Biochemist: The target is a bacterial Band 7 domain-containing protein, with this sequence: MEVEREAKLFEAGSYPDKGLEVSEEQLQTLVESFTTPVPLMVEHLPHGWQIGRLKALWRRGKELFGRLSLLPEAEALLKRLGIRGVSVAVTPDVKRIVEVSVTATPRVADARLLSAGAVAFSGEILWTEVTALEQDMEALRQRAEAAEFALRERQVEETLQRWLRQGKLTPAVREMARVLLLQGTQVVTFAGGSASVAEVFARFVEALPPSVPFGEMASVPAQTEPELSAEGEAFLRQHWRDLPLERILEHLSAGRRR

The starting minibinder is: GLSESSRSFLEIFEALFDAIAELGDADEEEKELLREFLEQFEKRLEEWDEEQKKKGKKGESSEVRIVFDDNEFFIPLDVYYLFFYFLSFFR

Modelled complex:
Amino acid sequence: MEVEREAKLFEAGSYPDKGLEVSEEQLQTLVESFTTPVPLMVEHLPHGWQIGRLKALWRRGKELFGRLSLLPEAEALLKRLGIRGVSVAVTPDVKRIVEVSVTATPRVADARLLSAGAVAFSGEILWTEVTALEQDMEALRQRAEAAEFALRERQVEETLQRWLRQGKLTPAVREMARVLLLQGTQVVTFAGGSASVAEVFARFVEALPPSVPFGEMASVPAQTEPELSAEGEAFLRQHWRDLPLERILEHLSAGRRR
Amino acid sequence: GLSESSRSFLEIFEALFDAIAELGDADEEEKELLREFLEQFEKRLEEWDEEQKKKGKKGESSEVRIVFDDNEFFIPLDVYYLFFYFLSFFR
Repeated sequence: MEVEREAKLFEAGSYPDKGLEVSEEQLQTLVESFTTPVPLMVEHLPHGWQIGRLKALWRRGKELFGRLSLLPEAEALLKRLGIRGVSVAVTPDVKRIVEVSVTATPRVADARLLSAGAVAFSGEILWTEVTALEQDMEALRQRAEAAEFALRERQVEETLQRWLRQGKLTPAVREMARVLLLQGTQVVTFAGGSASVAEVFARFVEALPPSVPFGEMASVPAQTEPELSAEGEAFLRQHWRDLPLERILEHLSAGRRR
Repeated sequence: GLSESSRSFLEIFEALFDAIAELGDADEEEKELLREFLEQFEKRLEEWDEEQKKKGKKGESSEVRIVFDDNEFFIPLDVYYLFFYFLSFFR
């Protein structure tokens, strides 16, 4: 019937406002001396309501943790009110926990403990349910992103296959075209407009006439190795007579070996 | 100098070449070659613009029309083919 929640109770360190130095060894002593469940109260009130118990302690380095059991109604109320704070009443020698209390007003709780000869330390309830939900939402987001990318990869492949069938791309250009479509996210600004590199490139390819220029230049069978064909070389010489063709071809050939 | 259409294409070619260089891991010699081609493209586009002023009409058979957001842009066919030939040499 009761629900269990973990809490960070307090940690080893210097507490000059309390006149204490708490060592990890003292935390270990608290853990080893814990034999009987301690009541979990509300606001350290002398006749307050017990809403649960501290059932176990453990230490993780300099941090002291505990397992709380709570009435389900109390847990629901604390979560709804956003109360995460606990006050841990400890004997002044730091050898025994006498009470744990949920509190939104620690100054009032501390005053009660001082009058009872106890020292208060501040901790918090760990709402592990919220953490697990946050982890699940992140995993779902990551899976959705992967699915969206896989869909985009398929759409790009379909586009590339269509362009190849139409004669608008050659096999030599296919991989760079794929990279531009998938990764060309940079935005280009031009006269009165803007578009991504991927969109601009796609518009360039779609604007090609499907048969006239590549049909005439693609008389050689498709090749796996991209190089300037005899038709392409003739095109350059015909339309770009002033280009230093040997230098250009030398640089392009060297670049391709990478 | 350049018409608005030709200036837009030069900006587009520069961005495409920058993307090709980055995504294809171009070395400094390849980047220099791409910049040289941009200069030749600019020169050709200036010549094209002067030719179009003398003829007085767009839509000559040696050009390609490209549309972005209802804006029309025209590019010489030979510049268009040269771009695609150079694209085939970068991976």

Structural biologist: Every structure and outcome here is a model's prediction, untested by experiment.

Biochemist: How does L to I at binder position 82 affect binding?

Structural biologist: L82, in helix 3, rests against the target's L236 and W240. Predicted binding is about unchanged, so the start remains the running best. Isoleucine keeps both partners and adds F235, while neighbouring residues lose contacts. Either hydrophobic shape seems acceptable.

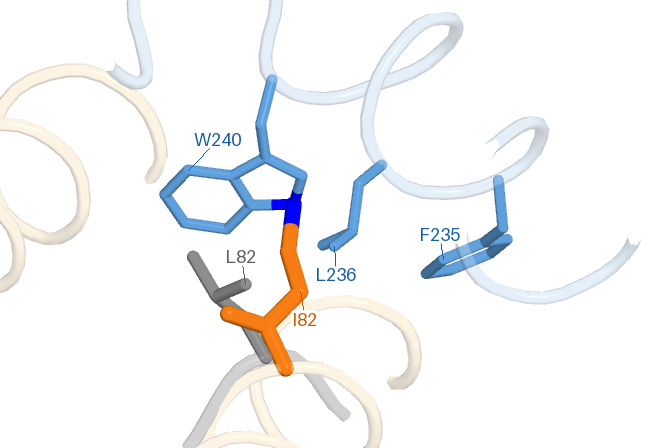
L to I at position 82, with the old side chain gray, the new one orange, and target residues F235, L236 and W240 blue. Dashes in these pictures mark polar contacts in a single prediction; some don't hold up in repeat predictions, and the text doesn't count them.

Biochemist: Is L to E at position 23, with F to A at 89, worth synthesizing?

Structural biologist: L23, in helix 1, meets target V179 and Q183; F89, in helix 3, meets target L252. No, predicted binding is far worse, with no reliable placement of the binder. Both substitutions remove hydrophobic contact surface, and either could be responsible.

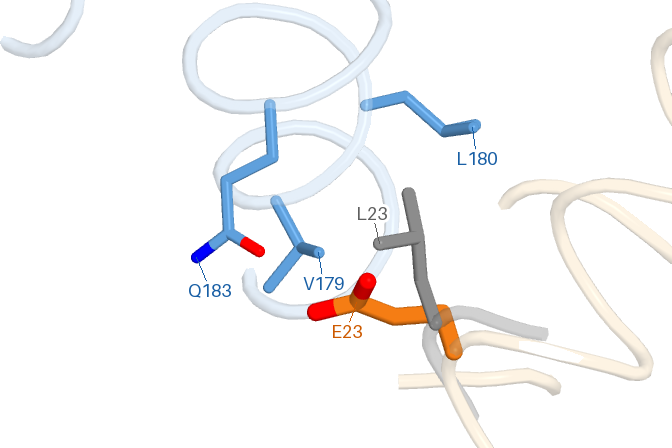
L to E at position 23, overlaid on the earlier pose, near target V179, L180 and Q183.

Biochemist: Does A to F at position 26 cost affinity?

Structural biologist: A26, in a loop, only grazes target R258. Yes, predicted affinity falls sharply, and the model finds no convincing complex. The loop may not accommodate a bulky ring, though that faint contact explains little.

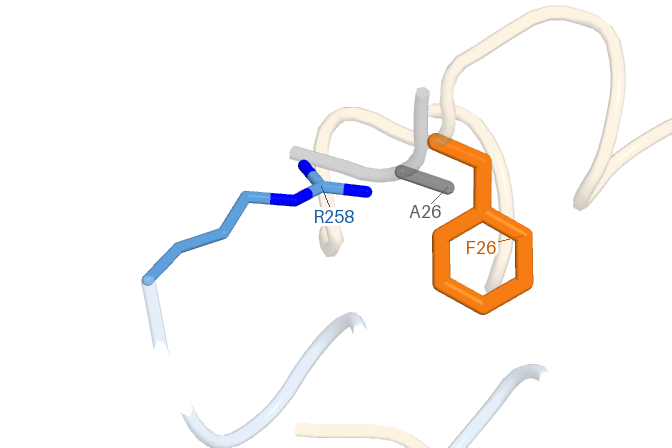
A to F at position 26, beside target R258.

Biochemist: Does binding go down with E to D at position 11, A to K at 15, E to Q at 29 and R to Q at 44?

Structural biologist: In helix 1, E11 skims target V188 through A191, and A15 touches V188. In helix 2, E29 has no stable partner, and R44 lies against target W240. Yes, predicted binding goes down. K15 and Q44 retain their partners and D11 and Q29 have none, while binder F84 loses target F204 and F214. No single cause stands out.

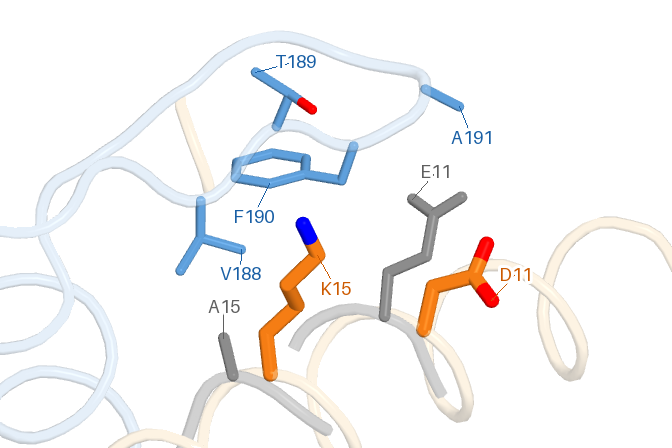
A to K at position 15 and E to D at 11, with target V188 through A191.

Biochemist: What comes of pairing A to F at position 26 with F to R at 84?

Structural biologist: A26 brushes target R258, while F84, in helix 3, nestles among target F201, F204, V205, L208 and F214. Predicted binding is severely impaired, with no dependable pose. F26 does that alone, so this says little about arginine at 84.

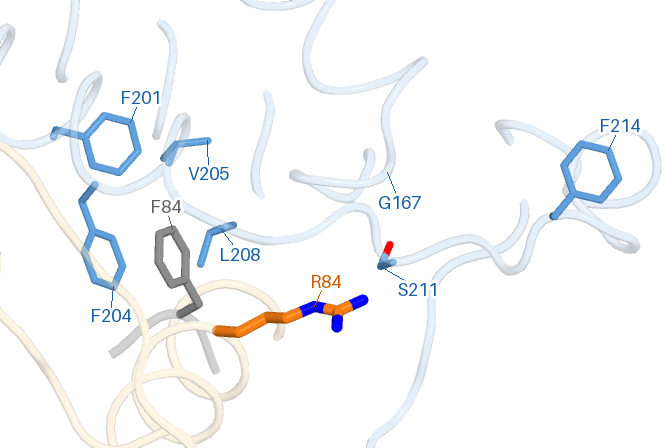
F to R at position 84, among target F201, F204, V205, L208 and F214.

Biochemist: Is F to R at position 9, G to A at 24, E to P at 36 and S to T at 88 worth making?

Structural biologist: F9 contacts target F204, and E36 forms a salt bridge with R247. G24 grazes the target's M176, and S88 its A172, V173 and P226. No, predicted binding is weaker. The binder docks differently: R9 and A24 lack steady partners, P36 meets target P244, and T88 meets G48 and W49. Losing an aromatic contact and a salt bridge, or putting proline in helix 2, could each contribute.

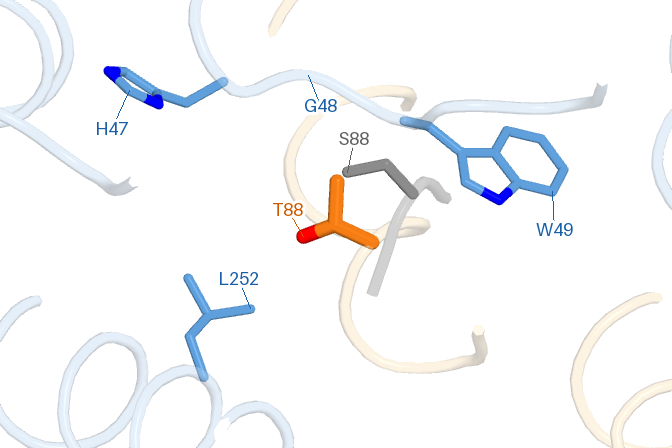
S to T at position 88, with the old binder overlaid on the new pose, near target H47, G48, W49 and L252.

Biochemist: Does I to M at position 12 lose affinity?

Structural biologist: I12, in helix 1, touches target F190 and F204. No, it gains predicted affinity and becomes the running best. Methionine keeps both rings and reaches V200, while binder L16 picks up target F201. The longer, flexible side chain probably fills this hydrophobic patch better.

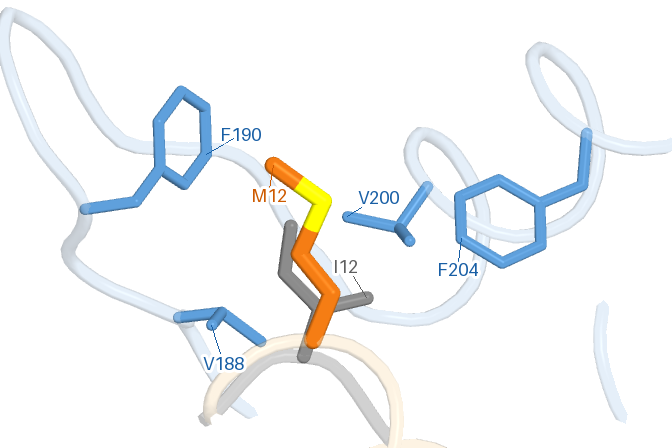
I to M at position 12, with target F190, V200 and F204.

Biochemist: Does binding drop after D to G at position 69 and Y to M at 80?

Structural biologist: D69, in a loop, has no lasting target contact. Y80, in helix 3, lies against target F204, A207 and L208, hydrogen-bonding to the backbone of F204 and L208. No, predicted binding rises, and both substitutions join the running best. M80 keeps nonpolar contact with F204 and L208, so those hydrogen bonds appear dispensable. G69 stays unpartnered but might ease the turn; the credit cannot be divided.

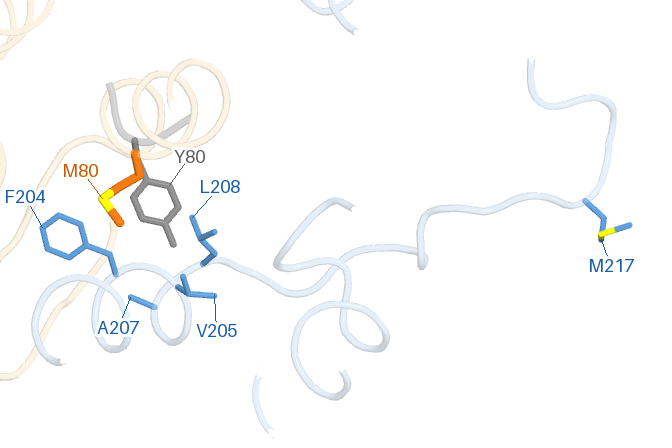
Y to M at position 80, with target F204, A207 and L208.

Biochemist: How would you characterise Q to A at position 40?

Structural biologist: Q40, in helix 2, touches target W240, D242 and L243. Predicted binding is essentially unchanged, and the running best stands. Alanine retains only L243, suggesting that glutamine's extra reach adds little.

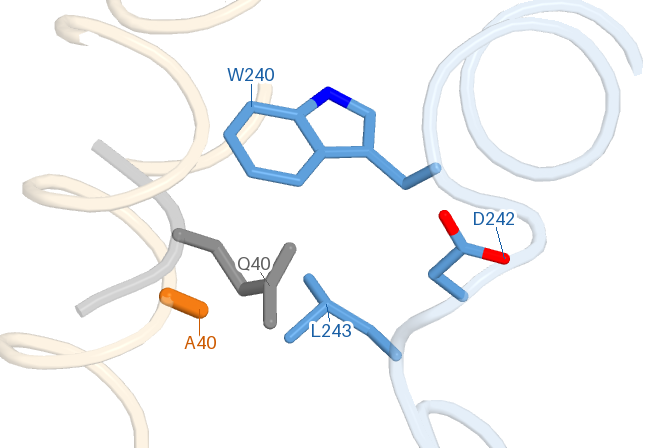
Q to A at position 40, with target W240, D242 and L243.

Biochemist: Would you synthesize S to D at position 8, N to K at 71, F to R at 84 and R to F at 91?

Structural biologist: S8, in helix 1, and N71, in strand 2, hydrogen-bond to the target backbone at A191 and G192 respectively. F84 contacts target F201, F204, V205 and L208, and terminal R91 grazes R258. Yes, predicted binding improves, and all four enter the running best. D8 and K71 both lean on target F190. R84 keeps L208 and hydrogen-bonds to P209's backbone, while F91 covers V173 and M176. That new hydrophobic contact may help, but no substitution's contribution is isolated.

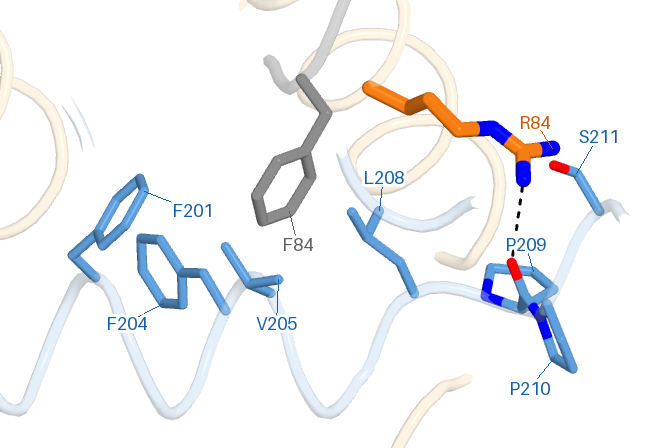
F to R at position 84, with target F201, F204, L208 and P209.

Biochemist: Is affinity lost with F to I at position 68 and Y to E at 81?

Structural biologist: F68, in strand 1, spans target F190, A195, E199, V200 and R203. Y81, in helix 3, meets target P209 and F235. Yes, predicted affinity is lost. I68 keeps only F190 and R203, while E81 sets a charge against tyrosine's nonpolar partners. Either could explain the decline.

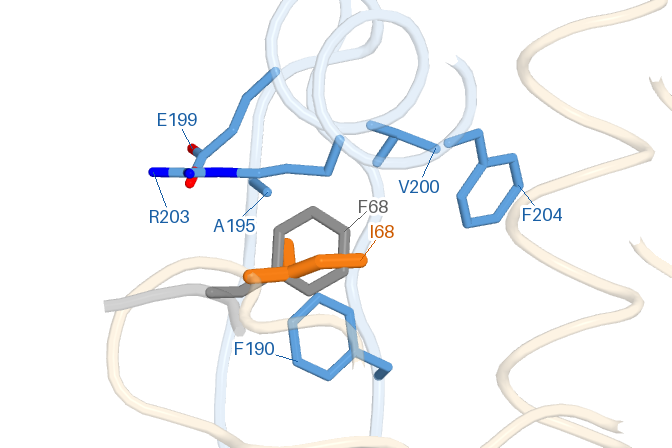
F to I at position 68, with target F190, A195, E199, V200 and R203.

Biochemist: Does binding fall with D to N at position 8, A to R at 15, F to L at 37 and Y to F at 85?

Structural biologist: D8 touches target F190, and A15 skims Q186, V188 and V197. F37, in helix 2, meets the target's L243 and I248, and Y85, in helix 3, its L228, G232 and L236. Yes, predicted binding plunges, leaving no credible pose. Crowding by R15 or poorer packing at 37 or 85 is possible, but unresolved.

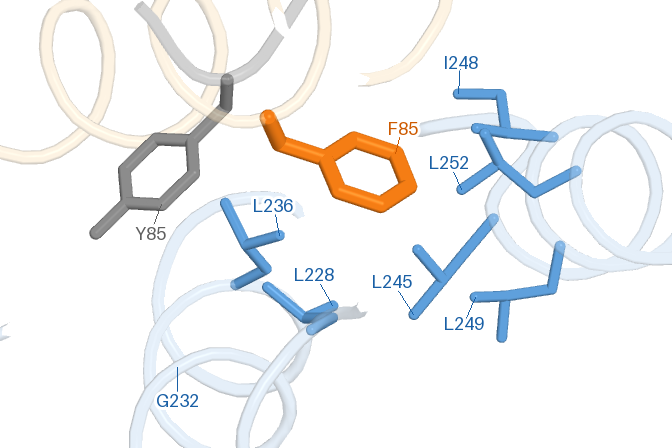
Y to F at position 85, with target L228, G232 and L236.

Biochemist: What is the outcome of F to A at position 9?

Structural biologist: F9, in helix 1, sits against target F204. Predicted binding is impaired. Alanine makes no steady contact, like arginine in the earlier variant, so the ring's packing probably matters.

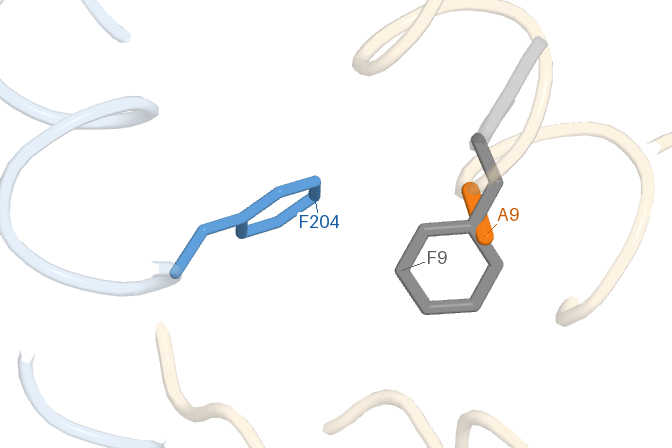
F to A at position 9, beside target F204.

Biochemist: Is D to N at position 8 worth making alone?

Structural biologist: D8 rests on target F190. Probably not; predicted binding looks unchanged, so D8 stays. Asparagine keeps F190 and hydrogen-bonds to A191's backbone, though contacts elsewhere with R258 disappear. The charge seems unnecessary, and the earlier collapse with N8 probably involved its companion substitutions.

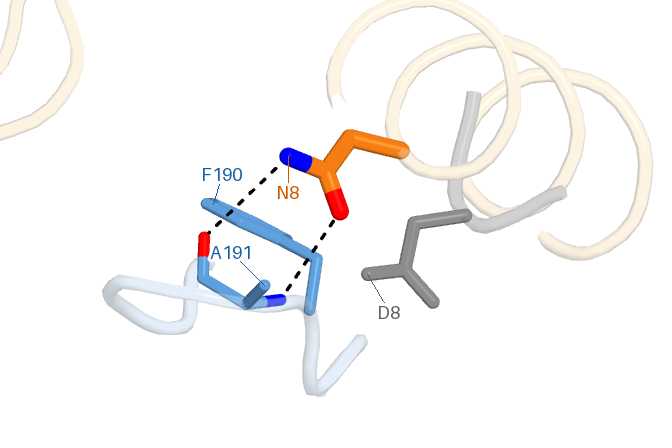
D to N at position 8, with target F190 and A191.

Biochemist: Does A to K at position 19 reduce affinity?

Structural biologist: A19, in helix 1, touches target V197. Yes, predicted affinity drops. Lysine keeps V197, adds L180 and hydrogen-bonds to Q183's backbone. Those gains don't explain the loss; partly burying a charge among nonpolar residues might.

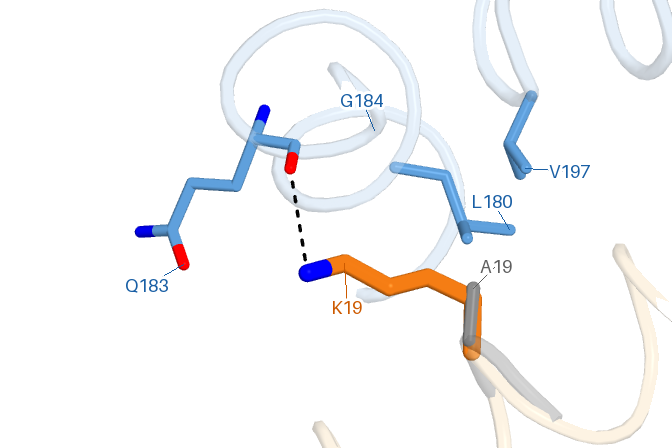
A to K at position 19, with target L180, Q183 and V197.

Biochemist: Which design is best overall?

Structural biologist: The one carrying D8, M12, G69, K71, M80, R84 and F91, with a confidently modelled interface and far better predicted binding than the start: GLSESSRDFLEMFEALFDAIAELGDADEEEKELLREFLEQFEKRLEEWDEEQKKKGKKGESSEVRIVFGDKEFFIPLDVMYLFRYFLSFFF

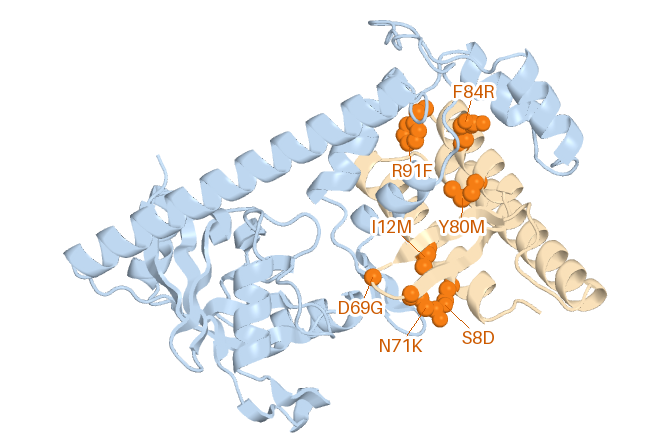
The final complex, with the target pale blue, the binder pale orange and side chains differing from the start as orange spheres.

Biochemist: What does this target want from a binder?

Structural biologist: The predictions favor broad hydrophobic coverage of the target's F190, V200, F204 and L208. The clearest preferences are binder F9 and M12, with F13, F68, M80 and F83 also lining that surface. Binder F37, L82, Y85 and F89 cover a second patch around target L236, W240 and I248, while L23 and F91 reach V179 and V173, although most of these are never varied alone.

Polar groups fit where they find partners, as binder E36 does with target R247, and R84 with the P209 backbone. Positions 8, 40 and 82 tolerate the modest changes tried. The predictions argue against phenylalanine at 26, lysine at 19 and removing the ring at 9 and, less certainly, against charges at 23 or 81, long basic residues at 15, proline at 36 and smaller side chains at 68 or 89.